# Shaping a minibinder against a Planctomycetia DUF1795 protein

Target, a DUF1795 domain-containing protein from Planctomycetia: MSASYEKFGVRFLYPENWAVAEEQLNEWPRSVSVQSPTGAYWELQVYPSRMSPVRLTNEVLEAMRQIYTDIESKAVTEDLWSVTAKGYDLDFFCLDFLITCSVRCFRVGSRTCLLTCQAESREFESQQAVFAAITKSLLDNA

Starting binder, 66 residues: MRRKRKRFDSSSSSSSDPIEEQLKKLEQLEEKYEEEKRSGGNGTPIILSRAIRLFRVLIKKLAKKI

Modelled complex:
Amino acid sequence: MSASYEKFGVRFLYPENWAVAEEQLNEWPRSVSVQSPTGAYWELQVYPSRMSPVRLTNEVLEAMRQIYTDIESKAVTEDLWSVTAKGYDLDFFCLDFLITCSVRCFRVGSRTCLLTCQAESREFESQQAVFAAITKSLLDNA
Amino acid sequence: MRRKRKRFDSSSSSSSDPIEEQLKKLEQLEEKYEEEKRSGGNGTPIILSRAIRLFRVLIKKLAKKI
Repeated sequence: MSASYEKFGVRFLYPENWAVAEEQLNEWPRSVSVQSPTGAYWELQVYPSRMSPVRLTNEVLEAMRQIYTDIESKAVTEDLWSVTAKGYDLDFFCLDFLITCSVRCFRVGSRTCLLTCQAESREFESQQAVFAAITKSLLDNA
Repeated sequence: MRRKRKRFDSSSSSSSDPIEEQLKKLEQLEEKYEEEKRSGGNGTPIILSRAIRLFRVLIKKLAKKI
């Protein structure tokens, strides 16, 4: 069973039992996330202009390294159906858990999307297909 | 007798709860970012603020597993 999110020019499908959180400030970037009962986290941030995916994701990595300096990172270029995304696959320890985080940035029309998927590594692996399905639904409706 | 597992225990009766320490670190980074923004700093502080939020969410979720 899936649910639908559709606000502020963003539309995607997500599992019905996942919780939605959104930041609807009168400013940019805008953010919406969905989180599984087991802690898998899918977050979309939308920026108001066409930004460099390489530059934006490098700034994200630098920001994360200010918090965890020993993050393992691998640069990724990934063709997602209608777009080519750039970003990183990241691994790091937090509170004795190994965390996997996937960062992807791509442009859609006049906007730039920053997509972050994050979970404890075993949960991340088990939810990869779900993350991909949510992302596909976003891009199908863009 | 070895009832003292000092190592991993939060027997630290102290206020150094690992979750609290991580949240405090994030708060300090956020304060530094806001000060830099007010003083006209050159960075891209919005991205750091978002990274801090992402980790805060993560830490709170992991805390429920503990």

The binder lays its third helix between a target helix (Leu56 to Ile67) and a sheet bearing Tyr41, Thr116 and Gln118. One end lies near target Glu23 and Pro29, the other against the hydrophobic Cys94, Leu95, Phe97 and Ile99. Binder helix 2 runs alongside, reaching target Ile67 and Leu95.

All structures and binding effects here are inferred by computation, not observed. Each round tests a replacement on the template, meaning the best design so far.

## The middle and C-terminal end of helix 3

Round 1 is K65H, at a binder lysine that rests against target Phe97. As a result, predicted affinity decreases. The binder docks differently, with His65 hydrogen bonding to target Glu59, far from Phe97. That bond belongs to another arrangement, so it cannot be counted as an addition to the original interface.

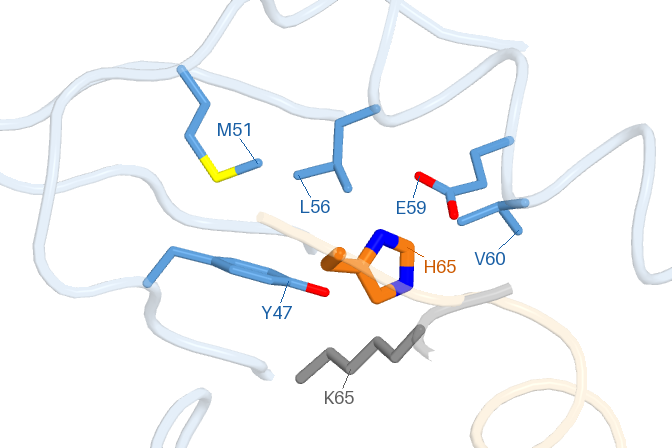
K65H near target Leu56, Glu59 and Val60, with the old binder overlaid on the new pose; close-ups show the old side chain gray, the new one orange and target residues blue. Here and below, any dashes link polar atoms that lie close in one sampled model; the discussion ignores those that don't recur across predictions.

Round 2 evaluates A51V, where the binder's alanine meets target Ala63. The variant is predicted to bind far more loosely than the template, and no reliable docking emerges. An alanine facing an alanine suggests closely spaced helices, probably too close for a branched side chain.

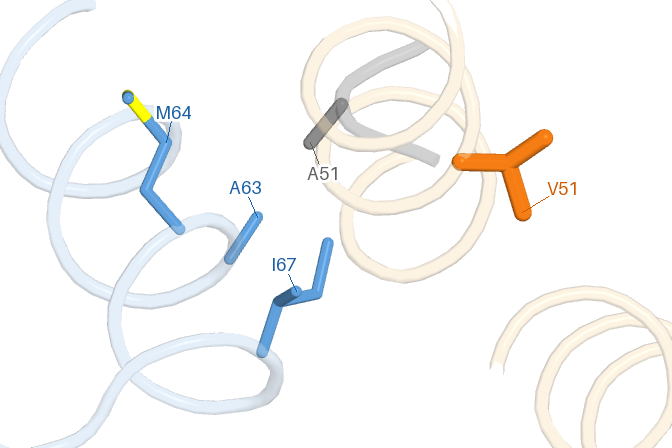
A51V overlaid on the earlier pose, with target Ala63, Met64 and Ile67.

Round 3 tries K61Y, at a binder lysine lying against target Gln35 and Gly39. Predicted affinity is improved, and the variant becomes the template. Tyr61 covers target Thr38 and Gly39 and hydrogen bonds to the Thr38 backbone. A flat ring plausibly suits the exposed backbone around a glycine. Elsewhere, binder Arg50 gains a salt bridge to target Glu43, while binder Gln22 and Leu26 leave target Tyr68 and Ile67, respectively.

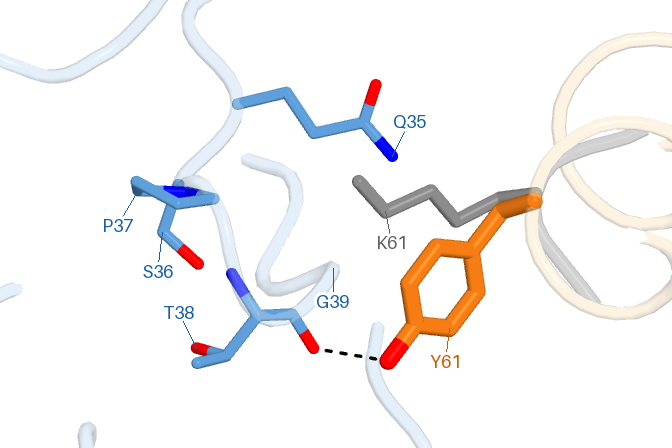
K61Y beside target Gln35, Thr38 and Gly39.

Round 4 makes K65E, reversing the charge of the binder residue on target Phe97. The modelled hold is neither tighter nor looser, and the template stays. Glu65 only grazes the ring, so neither positive charge nor close contact seems essential here. That leaves histidine's earlier effect unexplained.

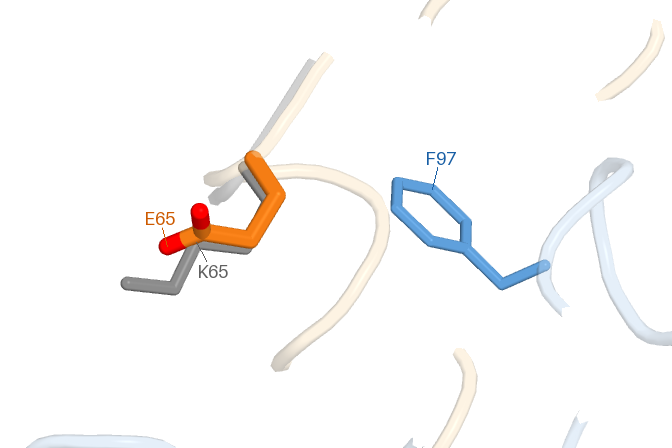
K65E next to target Phe97.

In round 5, I59G removes a binder side chain that just brushes target Leu95. Predicted affinity falls sharply, and the complex has no dependable pose. So light a contact hardly accounts for this. More likely, glycine destabilizes helix 3 or removes support within the binder.

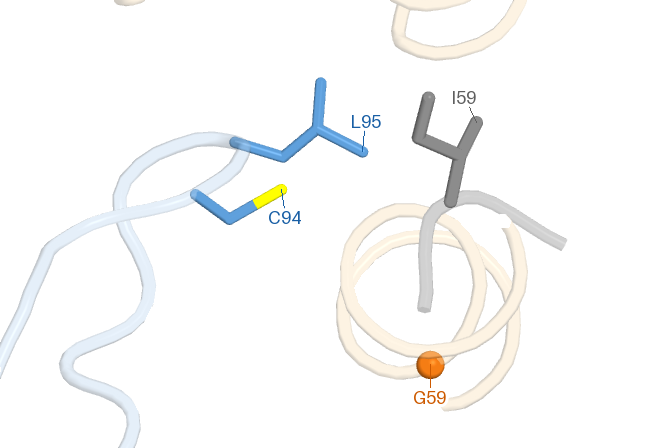
I59G overlaid on the earlier pose, with target Cys94 and Leu95.

## The entry to helix 3 and the Leu95 flank

Round 6 evaluates I47M, at a binder isoleucine nestled against target Leu56, Glu59 and Val60. The result is a tighter predicted binder, and it becomes the template, carrying Tyr61 along. Met47 keeps Glu59 and Val60 and reaches target Tyr47 and Leu114. Its longer, flexible chain apparently spans from the target's helix to its sheet. Binder Leu48 also picks up contact with target Gln66.

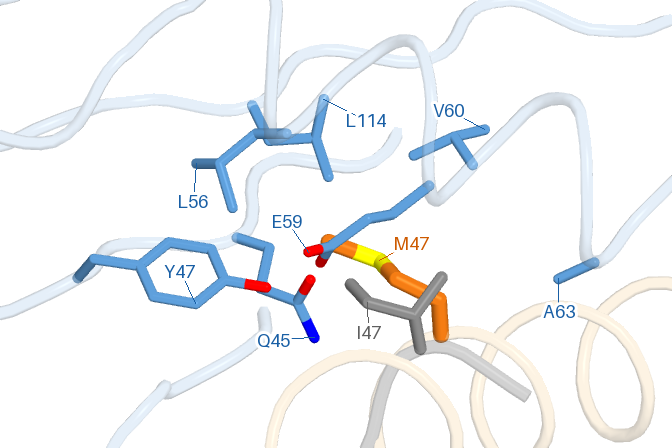
I47M among target Tyr47, Leu56, Glu59, Val60 and Leu114.

Round 7 tests T44S in the loop before helix 3, where the template's threonine has no consistent target contact. Computed affinity is essentially unaltered, so Thr44 stays. Ser44 skims target Glu59 and a few neighboring contacts shift, but threonine's methyl group seems to matter little.

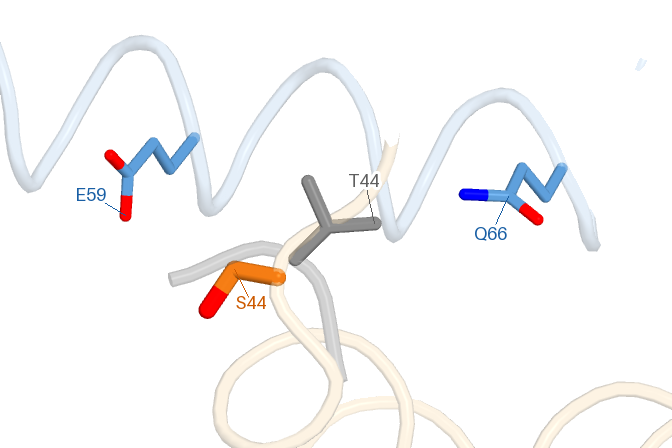
T44S near target Glu59 and Gln66.

Round 8 makes I59L, revisiting the binder residue at the fringe of target Leu95. The modelled hold is about the same, and Ile59 is retained. Leu59 meets Leu95 more fully, while binder Leu48 loses target Gln66. Taken with the glycine result, this suggests that the position needs a substantial side chain, perhaps for the binder's own fold, with some freedom in shape.

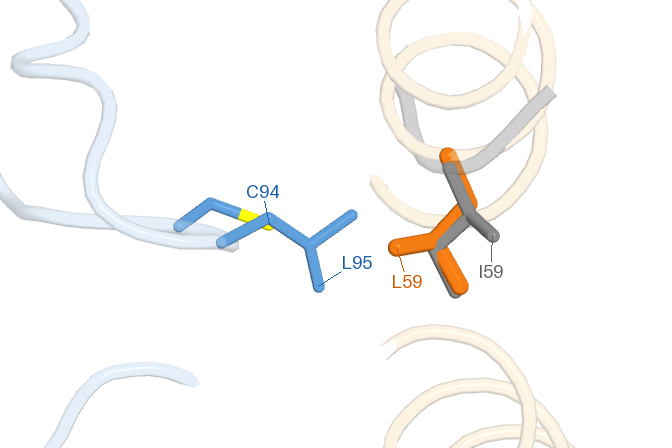
I59L beside target Cys94 and Leu95.

## Helix 2 and the contacts along helix 3

Round 9 introduces P18V early in binder helix 2, where proline lightly touches target Leu95. Predicted affinity decreases. Val18 does settle against Leu95, but binder Ile19 loses that same partner and Met47 loses target Tyr47. The new contact seems merely to displace an old one, and proline may help define the start of this helix.

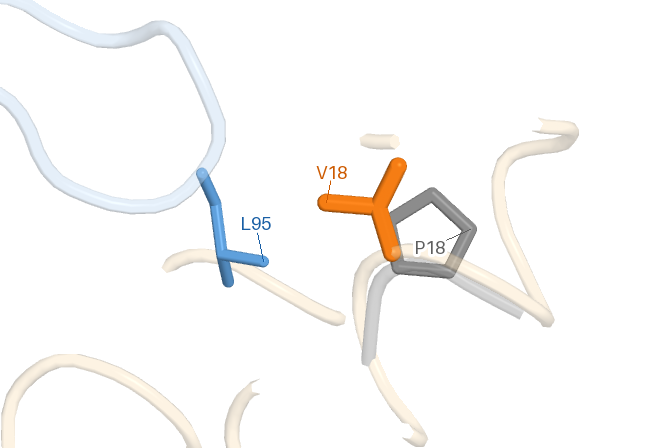
P18V next to target Leu95.

Round 10 evaluates L48I, at a binder leucine leaning on target Gln66. The variant is expected to bind more loosely than the template. Ile48 touches both Ala63 and Gln66 of the target, but the hydrogen bond from binder Lys32 to Gln66 disappears. Branching near the backbone may fit poorly here and disturb that polar contact.

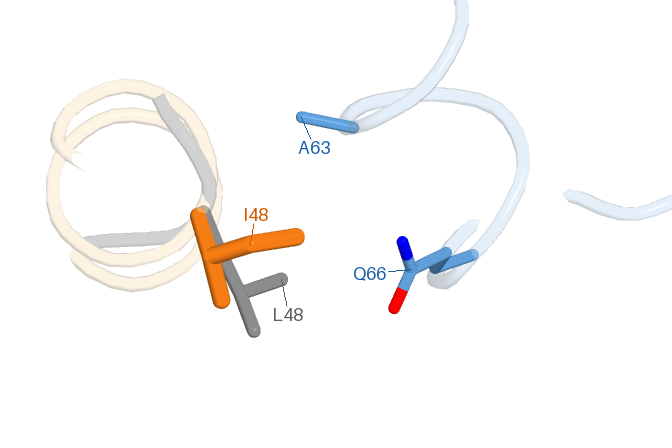
L48I against target Ala63 and Gln66.

Round 11 tries K25V. Binder Lys25 lies along target Ile67 and hydrogen bonds to its backbone. Predicted affinity is compromised. Val25 makes no lasting target contact, and binder Leu48 loses Gln66. Lysine probably serves twice here, with a carbon chain for the isoleucine and an amine for the backbone. Valine is too short for the first job and lacks the polar tip for the second.

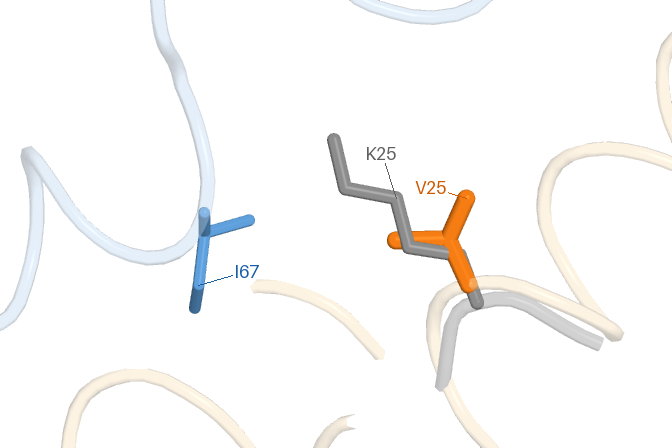
K25V near target Ile67.

Round 12 makes V57Q, at a binder valine sitting on target Tyr41. The computed hold is neither tighter nor looser, so valine stays. Gln57 keeps the ring contact and adds a hydrogen bond to Tyr41. That bond may only repay the cost of stripping water from the amide and ordering a longer side chain.

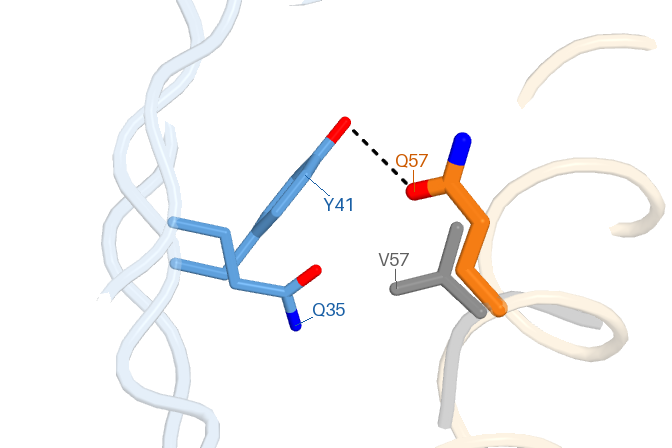
V57Q with target Gln35 and Tyr41.

In round 13, L62K alters the binder leucine tucked among target Cys94, Leu95, Phe97 and Ile99. Predicted affinity drops steeply. Lys62 retains Leu95 and Phe97 but loses Cys94 and Ile99. Binder Lys65 and Ile66 also lose their contacts with Phe97 and Leu95, respectively, and gains elsewhere do not compensate. This hydrophobic patch likely offers no partner for a charged amine.

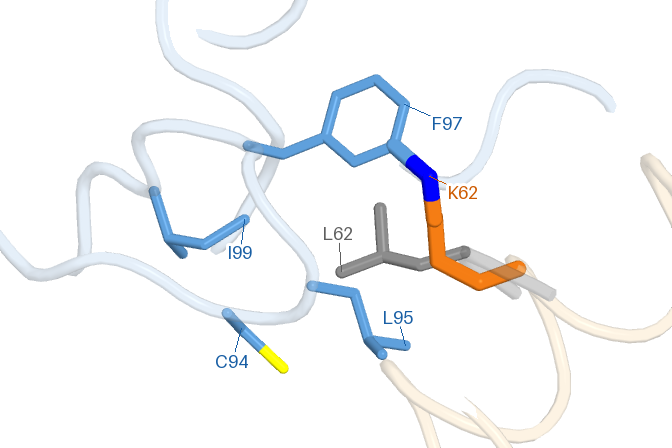
L62K at target Cys94, Leu95, Phe97 and Ile99.

## The N-terminal side and the first turns of helix 3

Round 14 evaluates R5K, at a binder loop residue with no persistent target contact. The variant is predicted to bind about as tightly as the template, which is kept. Lys5 does not engage the target either, as fits a conservative replacement away from the interface.

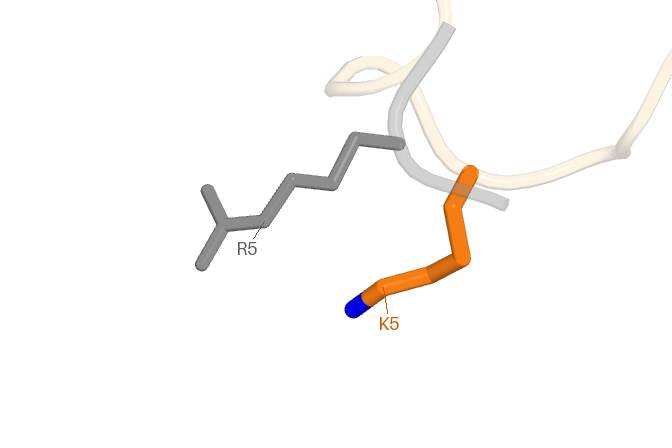
R5K with the old binder overlaid on the new pose and no target residue near enough to draw.

Round 15 tests P18N, returning to the binder proline at the edge of target Leu95. Predicted affinity is reduced. Asn18 only brushes target Leu95 and Asp96, while binder Met47 loses Tyr47 and Leu48 loses Gln66. With both a hydrophobic and a polar replacement falling short, proline's backbone constraint is the likelier asset.

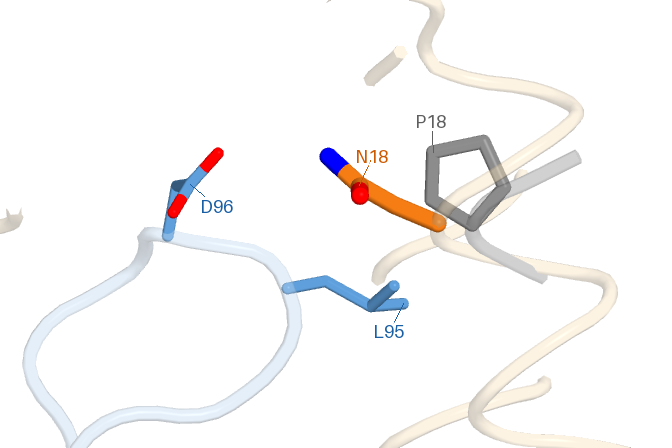
P18N near target Leu95 and Asp96.

Round 16 makes A51M, again at the binder alanine opposite target Ala63. The modelled hold is much looser, with no trustworthy bound arrangement. Methionine is flexible and unbranched, yet fares as badly as valine, which points to size as the problem.

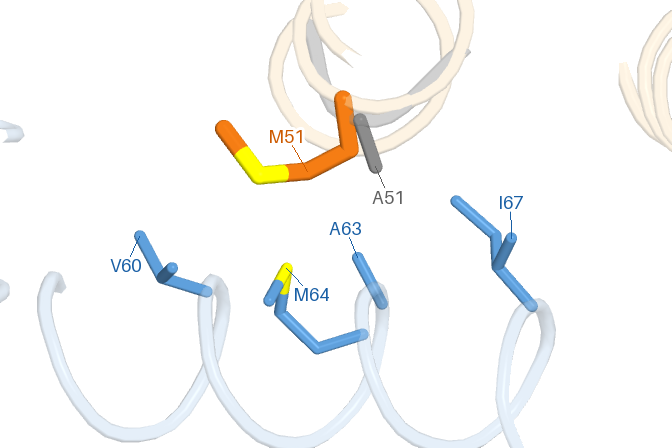
A51M overlaid on the earlier pose, with target Val60, Ala63, Met64 and Ile67.

Round 17 introduces R50K. In the template, binder Arg50 forms a salt bridge with target Glu43, hydrogen bonds to Thr116 and touches Leu114. Predicted affinity increases, and the replacement is kept. Lys50 preserves those interactions, adding a hydrogen bond to target Gln45 and contact with Val60. Binder Ala51 and Leu54 now reach target Met64, and Arg53 forms a salt bridge with Glu23, although Met47 loses Tyr47 and Leu48 loses Gln66. The compact amine may let helix 3 seat more closely than arginine's broad tip allows.

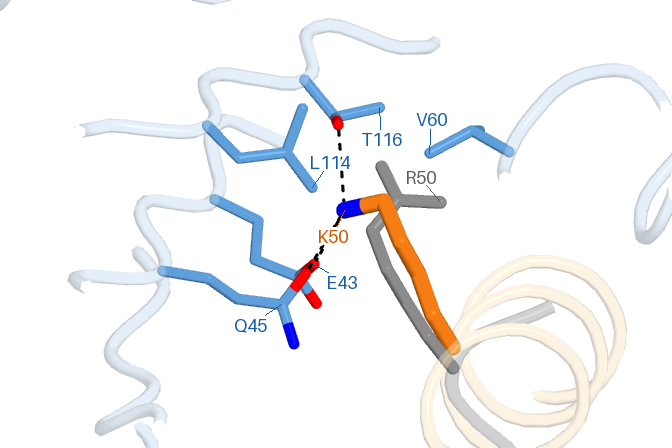
R50K among target Glu43, Gln45, Val60, Leu114 and Thr116.

## The whole interface

The best design combines I47M+R50K+K61Y. It has a confidently modelled interface and is predicted to bind far better than the start.

Final binder: MRRKRKRFDSSSSSSSDPIEEQLKKLEQLEEKYEEEKRSGGNGTPIMLSKAIRLFRVLIKYLAKKI

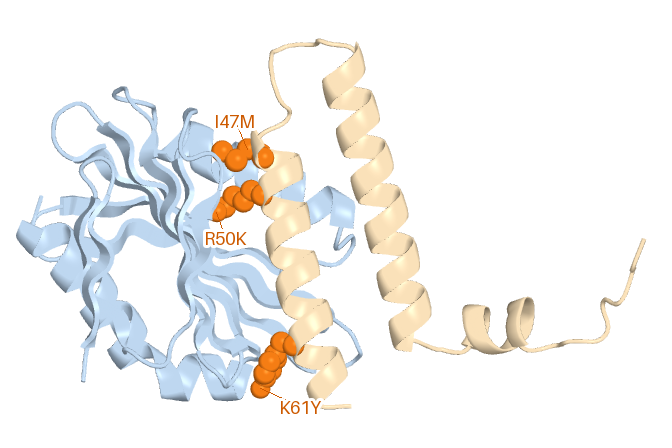
The final complex, with the target pale blue, the binder pale orange and the side chains that differ from the start as orange spheres.

The predictions favor a helix 3 whose side chains match distinct patches of the target. Binder position 47 suits a long, flexible hydrophobe reaching target Val60 and Leu114. Position 50 suits lysine, pairing with target Glu43 and bonding to Gln45 and Thr116. Position 51 should stay small opposite target Ala63. Position 61 favors tyrosine over target Thr38 and Gly39, and position 62 a hydrophobe against target Cys94, Leu95 and Phe97. Binder Leu54, Phe55 and Leu58 fill the middle and Arg53 meets target Glu23 and Glu43, though these positions remain untested.

Around that core, the models favor keeping binder Pro18, Leu48, a sizeable hydrophobe at 59, and Lys25 for target Ile67. Positions 5, 44 and 57 tolerate the replacements tried, and 65 accepts glutamate but not histidine. The main things to avoid are bulk at 51, glycine at 59 and a charged lysine at 62. An extra contact alone is no reason to expect tighter binding, especially when it costs another nearby.